Side-chain replacements in a nanobody against a nucleotidyl transferase domain protein

The surface covered by the nanobody was a hydrophobic strand flanked by helices and a loop bearing polar and aromatic side chains. It belonged to a polymerase nucleotidyl transferase domain-containing protein from Thermodesulfobacteriota.

Target sequence: MVTTHMTDIVHEFKQAVAAKYTVTDMWLFGSNARGDATEESDIDIFLQLADLTKDMEQDVYNMAYDLELKYDCLIDVILLSDAVVKTHSNHLPIYRNILREGVRL

Starting nanobody: QVKLQESGGGLVQPGESLTLSCAVSVRVENAVNTGWYRQAPGKQREMVASIDKGGGLYYLDSVKGRFTVSRDNTKNTVKLQMNSLKPEDTAIYYCNALFLIGGTFHEYWGQGTQVTVSS

Here is the predicted structure of the unmutated complex.
Amino acid sequence: MVTTHMTDIVHEFKQAVAAKYTVTDMWLFGSNARGDATEESDIDIFLQLADLTKDMEQDVYNMAYDLELKYDCLIDVILLSDAVVKTHSNHLPIYRNILREGVRL
Amino acid sequence: QVKLQESGGGLVQPGESLTLSCAVSVRVENAVNTGWYRQAPGKQREMVASIDKGGGLYYLDSVKGRFTVSRDNTKNTVKLQMNSLKPEDTAIYYCNALFLIGGTFHEYWGQGTQVTVSS
């Protein structure tokens, strides 16, 4: 379960990314998705984009960093493309964990 | 830049064996997943065999018992031992590796090596 404050942060992040790029899927995972997060816990986000270039990668991490500064939090983004999911989804333990325990954003 | 180079393909008779090797330009033990894919003329590319970071193995049903994938972390190679080859195994075989670098998943492909099993 996510908190109201957490929900605001991840919503703002999703809006920032979706304003520029095609988001195929976005999930909250880790302790915040399981409901055992503390105030010190990282916000763990799984983000799948339709296409992914080096410039897009850097831009997404910059967006996350801006929110970390704004909200004094830590945001860890796991980033991948549709192509990687197509090739590897059955063989990615973190992807399977996200489908099992994650909260779709 | 991570580079993958396949070797070991060729022309063989049914029932014979081949060993494919994939040289990886970085530490292969750091790969999330490595494996072999193949594409026959007029068909979609399919996963043949893979080995994940923890040593978990996956095989296409039609090659199970005949093919063995292995990883040598010292030599930075991934191998595919192909026994009891059949004409249906004829394809271009591609090595693939997936890395998690700085929070982003990056996949890399080799150029492919031809395996032809005469009919």

Every structure and outcome here came from computer prediction, and none was measured in an experiment. Residues are numbered sequentially along each chain, without an antibody numbering scheme.

At the start, the binder's CDR3 lay along the strand, where its Gly103 and Phe105 made backbone hydrogen bonds with target Leu79. On one side, binder Thr104 met target Glu57 and Tyr61. On the other, CDR2, CDR3 and framework residues covered target Val84, Thr87, His88, His91 and Leu92. Each round altered the template, meaning the best design up to that point.

1. H106R, in CDR3, left the expected binding about the same, and the template was kept. Binder His106 had only grazed target Glu57. Arginine formed a salt bridge with that glutamate but also brought its positive charge near target Lys54, so attraction and repulsion may have cancelled.

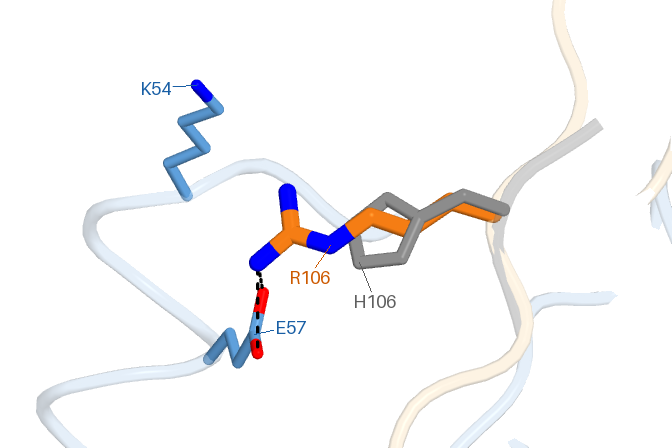
H106R beside target Lys54 and Glu57, with the old side chain in gray, the new one in orange and target residues in blue. Here and below, any dashes link polar atoms that lie close in one sampled model; only those that persist from model to model count as bonds in the text.

2. Together, the CDR3 replacements L98F, F105S and E107P gave a design expected to be a far weaker binder. In the template, binder Leu98 and Phe105 between them covered target Ile78, Leu80, Val84, His88 and Leu92, while binder Glu107 hydrogen-bonded to target Thr87 and His88. The variant could not be placed reliably on the target. Crowding, lost hydrophobic contact and a constrained backbone were all plausible causes, but no single replacement could be blamed.

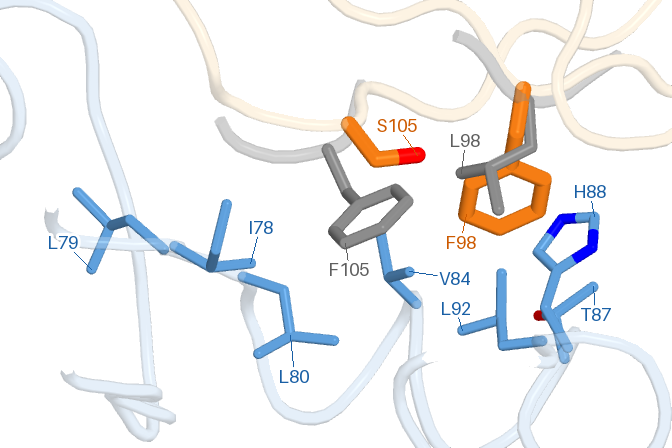
F105S and L98F laid onto the template's pose, near target Ile78, Leu80, Val84, His88 and Leu92.

3. With T104Y, the nanobody was expected to bind far more weakly. Binder Thr104 had hydrogen-bonded to target Glu57 and Tyr61 while resting against target Leu79. No dependable binding position emerged for the variant, suggesting that a bulky ring did not fit the space threonine had occupied.

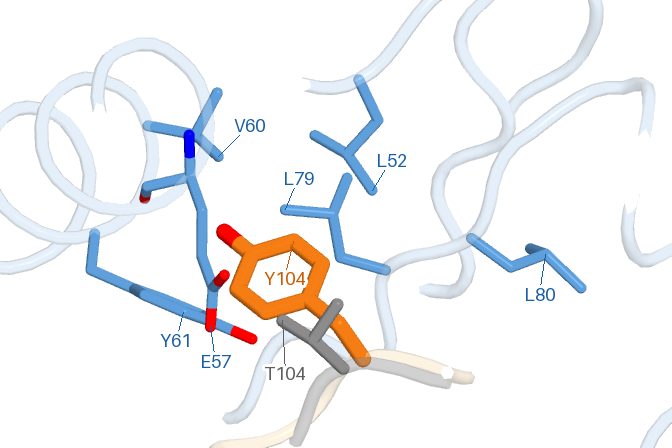
T104Y laid onto the template's pose, among target Leu52, Glu57, Val60, Tyr61 and Leu79.

4. F105K made for a much weaker predicted binder. The ring of binder Phe105 had lain on target Ile78, Leu80 and Leu92, and with lysine there the arrangement of the complex became uncertain. Burying a charge among such nonpolar side chains is costly, which probably explained the loss.

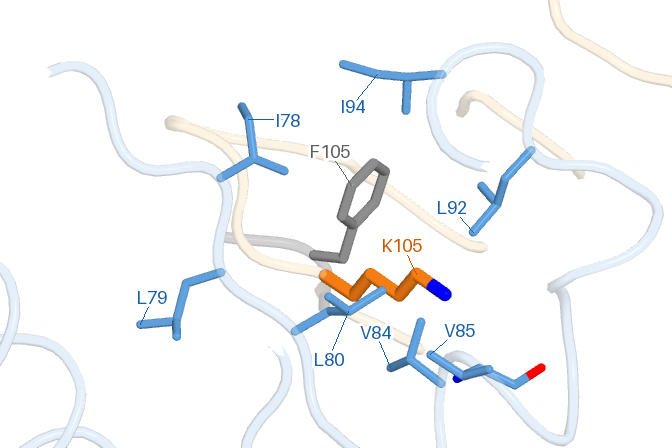
F105K laid onto the template's pose, facing target Ile78, Leu80, Leu92 and Ile94.

5. The replacement T104P was expected to yield a far weaker binder. Proline lacks the hydroxyl that threonine had offered to target Glu57 and Tyr61, and it restricts the backbone between the two binder residues paired with target Leu79. It may have distorted that pairing, although the modelled complex was too uncertain to show this.

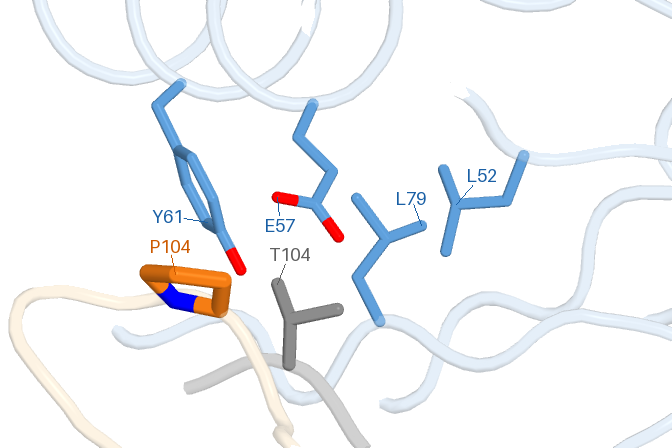
T104P with target Leu52, Glu57, Tyr61 and Leu79.

6. F105Y was expected to produce a stronger binder, and this design became the template. Tyrosine preserved the backbone bond to target Leu79 and the contacts with target Ile78, Leu80 and Leu92, and it also reached target Ile94. The longer aromatic side chain seemed to fill the hydrophobic patch more completely, outweighing a lost hydrogen bond between binder Glu107 and target His88.

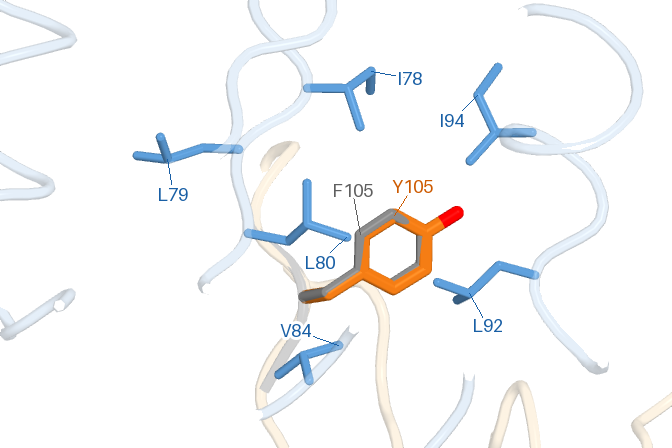
F105Y against target Ile78, Leu79, Leu80, Leu92 and Ile94.

7. Combining G56K, H106R and E107D gave a stronger predicted binder, and all three were carried forward. Binder position 56, in CDR2, had no lasting target contact before or after, while binder Arg106 formed a salt bridge with target Glu57. Shortening the acid at binder position 107 traded contacts with target Val84 and Thr87 for packing and a hydrogen bond with target His88. Elsewhere, binder Asn33, Tyr37 and Met47 lost contacts with target His88, Thr87 and His91, respectively. H106R alone had made little difference, so the gain presumably needed at least one of the other replacements.

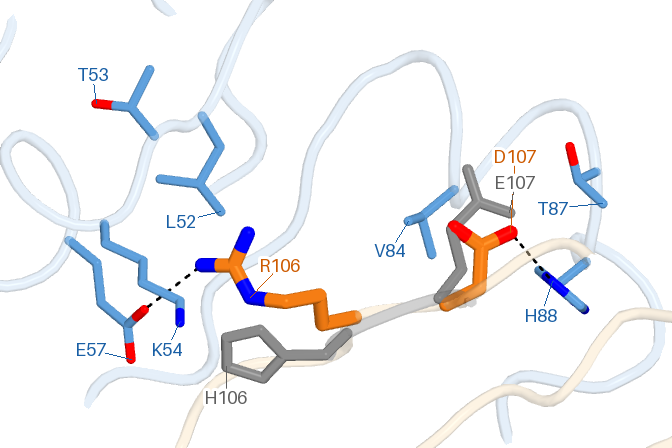
E107D and H106R near target Lys54, Glu57, Val84, Thr87 and His88.

8. The design carrying Y58T, Y105L and R106S was expected to be a weaker binder and was set aside. Binder Thr58, in CDR2, still touched target His91. Binder Leu105 held on to the strand but no longer reached target Leu92 or Ile94, and binder Ser106 gave up the salt bridge to target Glu57, merely brushing target Val84. Binder Tyr37 regained its bond to the backbone of target Thr87, while binder Lys56 came near the like charge of target Arg96. The reduced CDR3 contact was a likely cause, though the effects were not separated.

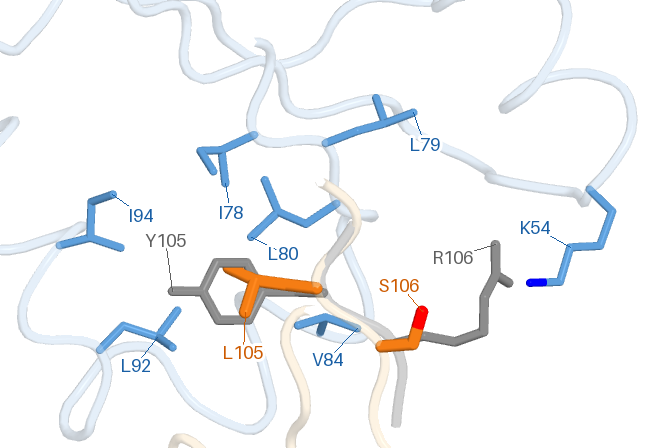
Y105L and R106S with target Lys54, Ile78, Leu80, Val84, Leu92 and Ile94.

9. For S50M, Y58K and L98T together, the expectation was a far weaker binder. In the template, binder Ser50 in CDR2 hydrogen-bonded to target His91, binder Tyr58 leaned on the same histidine, and binder Leu98 touched target His88. The variant had no trustworthy modelled position. Changing size, charge and polarity around both histidines at once may have been too disruptive.

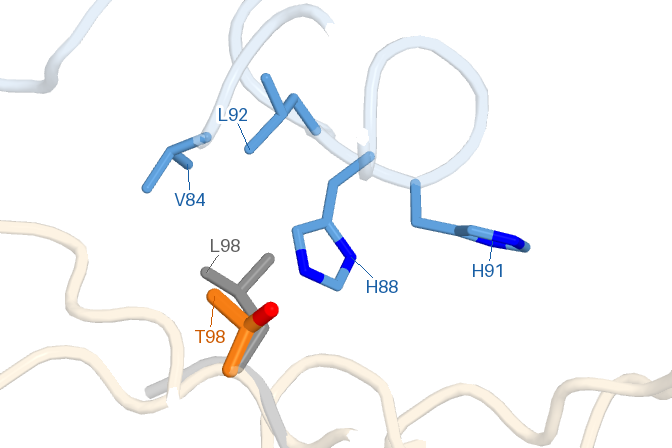
L98T laid onto the template's pose, beside target Val84, His88, His91 and Leu92.

10. R106W gave what was expected to be a stronger binder, which took over as the template. In place of arginine's salt bridge, tryptophan spread across target Leu52, Thr53, Lys54 and Glu57, and binder Thr104 picked up contact with target Leu79. A broad, neutral ring can lie against backbone and the carbon portions of charged side chains. That apparently suited this surface of mixed charge better than arginine did.

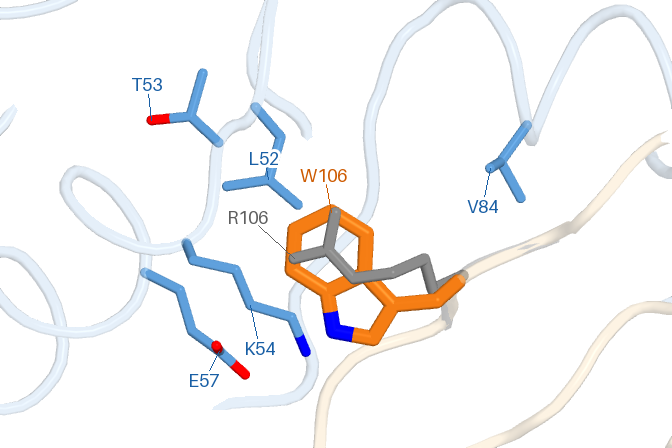
R106W alongside target Leu52, Thr53, Lys54 and Glu57.

11. After D107L, the nanobody was predicted to be a weaker binder, so aspartate stayed. Leucine sat against target Ala83 and Val84 but lost aspartate's packing and hydrogen bond with target His88. The backbone of binder Thr104 also lost its bond to target Tyr61. Binder Asn33, Leu98 and Tyr105 gained some packing, which seemingly did not make up for the missing polar interactions.

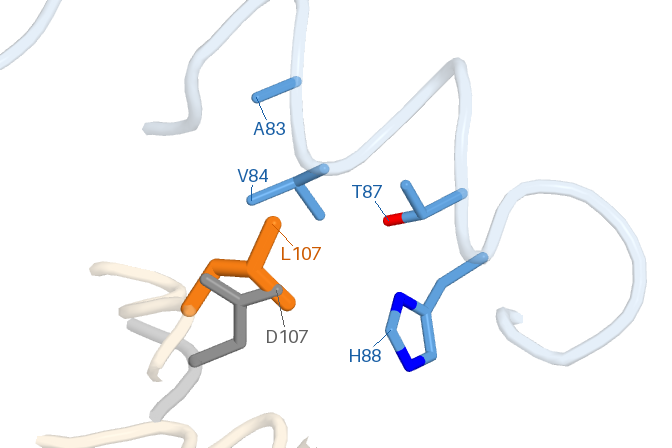
D107L near target Ala83, Val84, Thr87 and His88.

12. Y58H was expected to make the binder neither stronger nor weaker, and the template stood. Histidine rested on target His91 as tyrosine had, so the two rings appeared interchangeable at this CDR2 position.

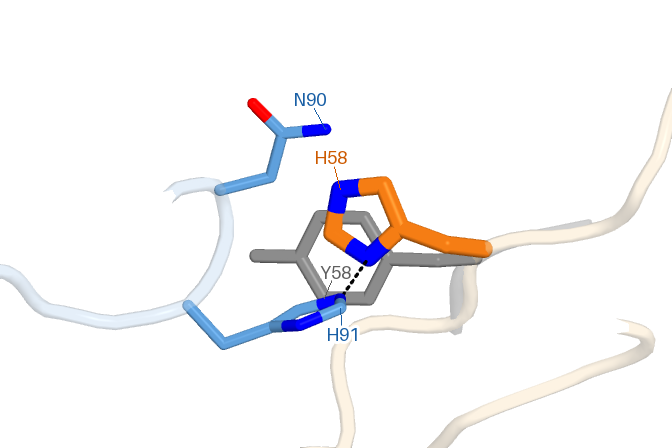
Y58H next to target Asn90 and His91.

13. N33D, G103L and T104V jointly left predicted binding essentially level and were not adopted. In CDR1, binder Asp33 kept asparagine's hydrogen bond to target His88 and added one to target His91. Binder Leu103 retained the backbone pairing and lay along target Asp76, Val77 and Ile78, but lost glycine's bond to target Tyr61. Binder Val104 fitted against target Glu57, Tyr61 and Leu79 without threonine's hydrogen bonds. Valine resembles threonine in shape, which may explain why it was tolerated, although gains from the other replacements could have hidden a cost.

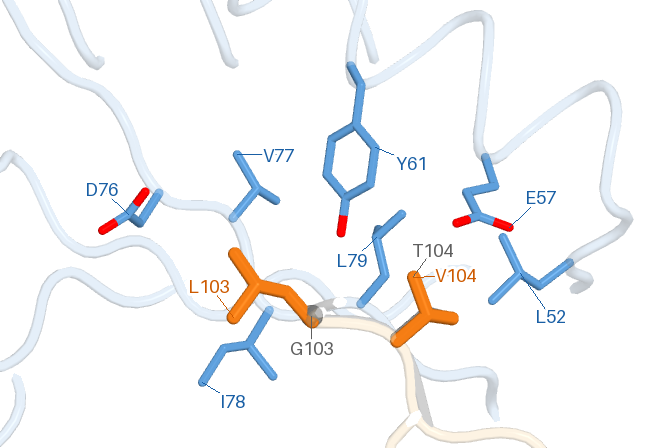
T104V and G103L with target Glu57, Tyr61, Asp76, Val77, Ile78 and Leu79.

14. K53R, in CDR2, brought no appreciable change in expected binding and was not kept. Neither lysine nor arginine engaged the target consistently from this position, and the charge stayed the same.

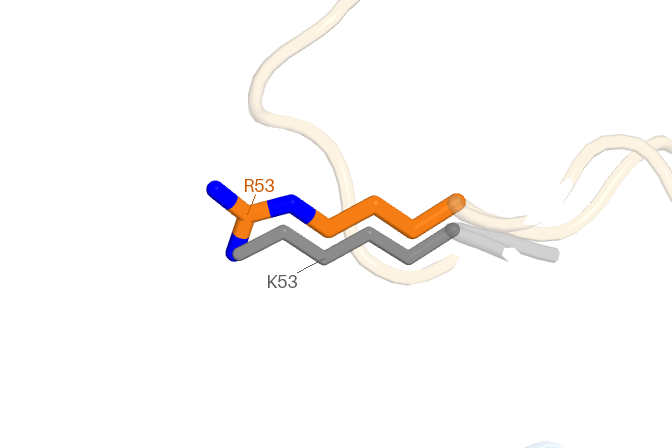
K53R on the binder, with no target residue near enough to be drawn.

15. The T104L variant was expected to be a much weaker binder. Threonine had sat among target Glu57, Tyr61 and Leu79, and with leucine no reliable complex was obtained. Lost hydrogen bonds seemed an incomplete explanation, since valine lacked them too. Threonine and valine are both small and branch at the first side-chain carbon, which favors an extended backbone. Leucine, tyrosine and proline lack that shape, suggesting that the site depended on it.

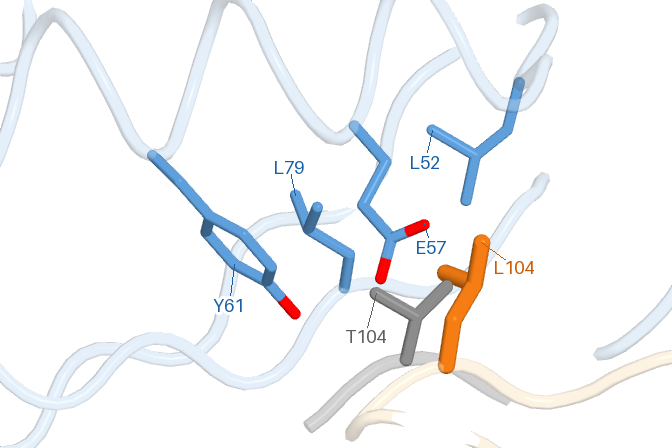
T104L among target Leu52, Glu57, Tyr61 and Leu79.

16. With Y58S, predicted binding stayed on a par with the template, which was retained. Serine only skimmed target His91, where tyrosine had made fuller contact, implying that the ring contributed little.

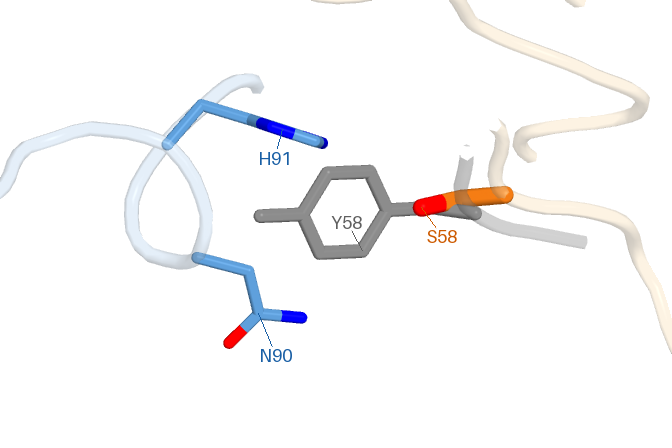
Y58S beside target Asn90 and His91.

17. Y58T was expected to bind about as well as the template and did not replace it. Threonine reduced tyrosine's contact with target His91 to a light touch. Although the template had changed since round 8, this result suggested that the loss in that round came from Y105L, R106S or both.

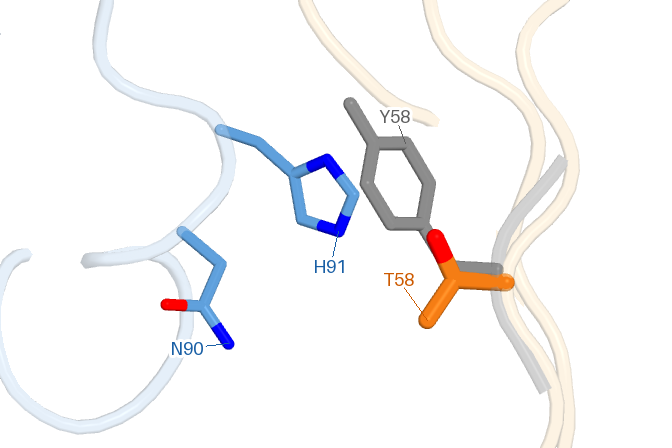
Y58T near target Asn90 and His91.

The best design overall was the template from round 10, which differed from the start by G56K, F105Y, H106W and E107D. It was expected to be a far stronger binder than the starting nanobody, and its interface was predicted with confidence.

Final nanobody: QVKLQESGGGLVQPGESLTLSCAVSVRVENAVNTGWYRQAPGKQREMVASIDKGGKLYYLDSVKGRFTVSRDNTKNTVKLQMNSLKPEDTAIYYCNALFLIGGTYWDYWGQGTQVTVSS

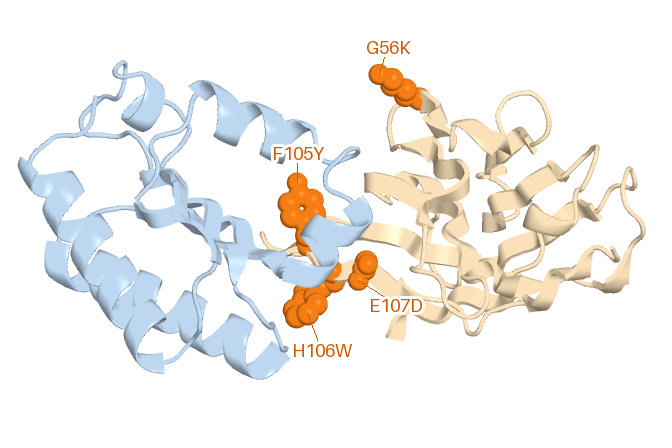
The whole final complex, with the target in pale blue, the binder in pale orange and the side chains that differ from the start as orange spheres.

Against this target, the predictions favored a CDR3 that paired its backbone with target Leu79 through binder positions 103 and 105. Between them, position 104 called for a small, branched side chain: threonine, or possibly valine. Position 105 did best with an aromatic ring, especially tyrosine, covering target Ile78, Leu80, Leu92 and Ile94. At binder position 106, the preferred residue was tryptophan, lying across target Leu52 to Lys54 and Glu57.

Around target Thr87, His88 and His91, the favored design supplied hydrogen-bonding partners through binder Asn33, Tyr37, Ser50, Asn96 and Asp107, supported by packing from binder Leu98 and Trp109. Binder position 58 accepted histidine, serine or threonine, position 53 accepted either lysine or arginine, and the contribution of binder Lys56 was never isolated. The predictions argued against tyrosine, leucine or proline at binder position 104, lysine at 105 and leucine at 107. They also suggested caution with binder Leu98, since both combinations that replaced it were expected to bind far more weakly.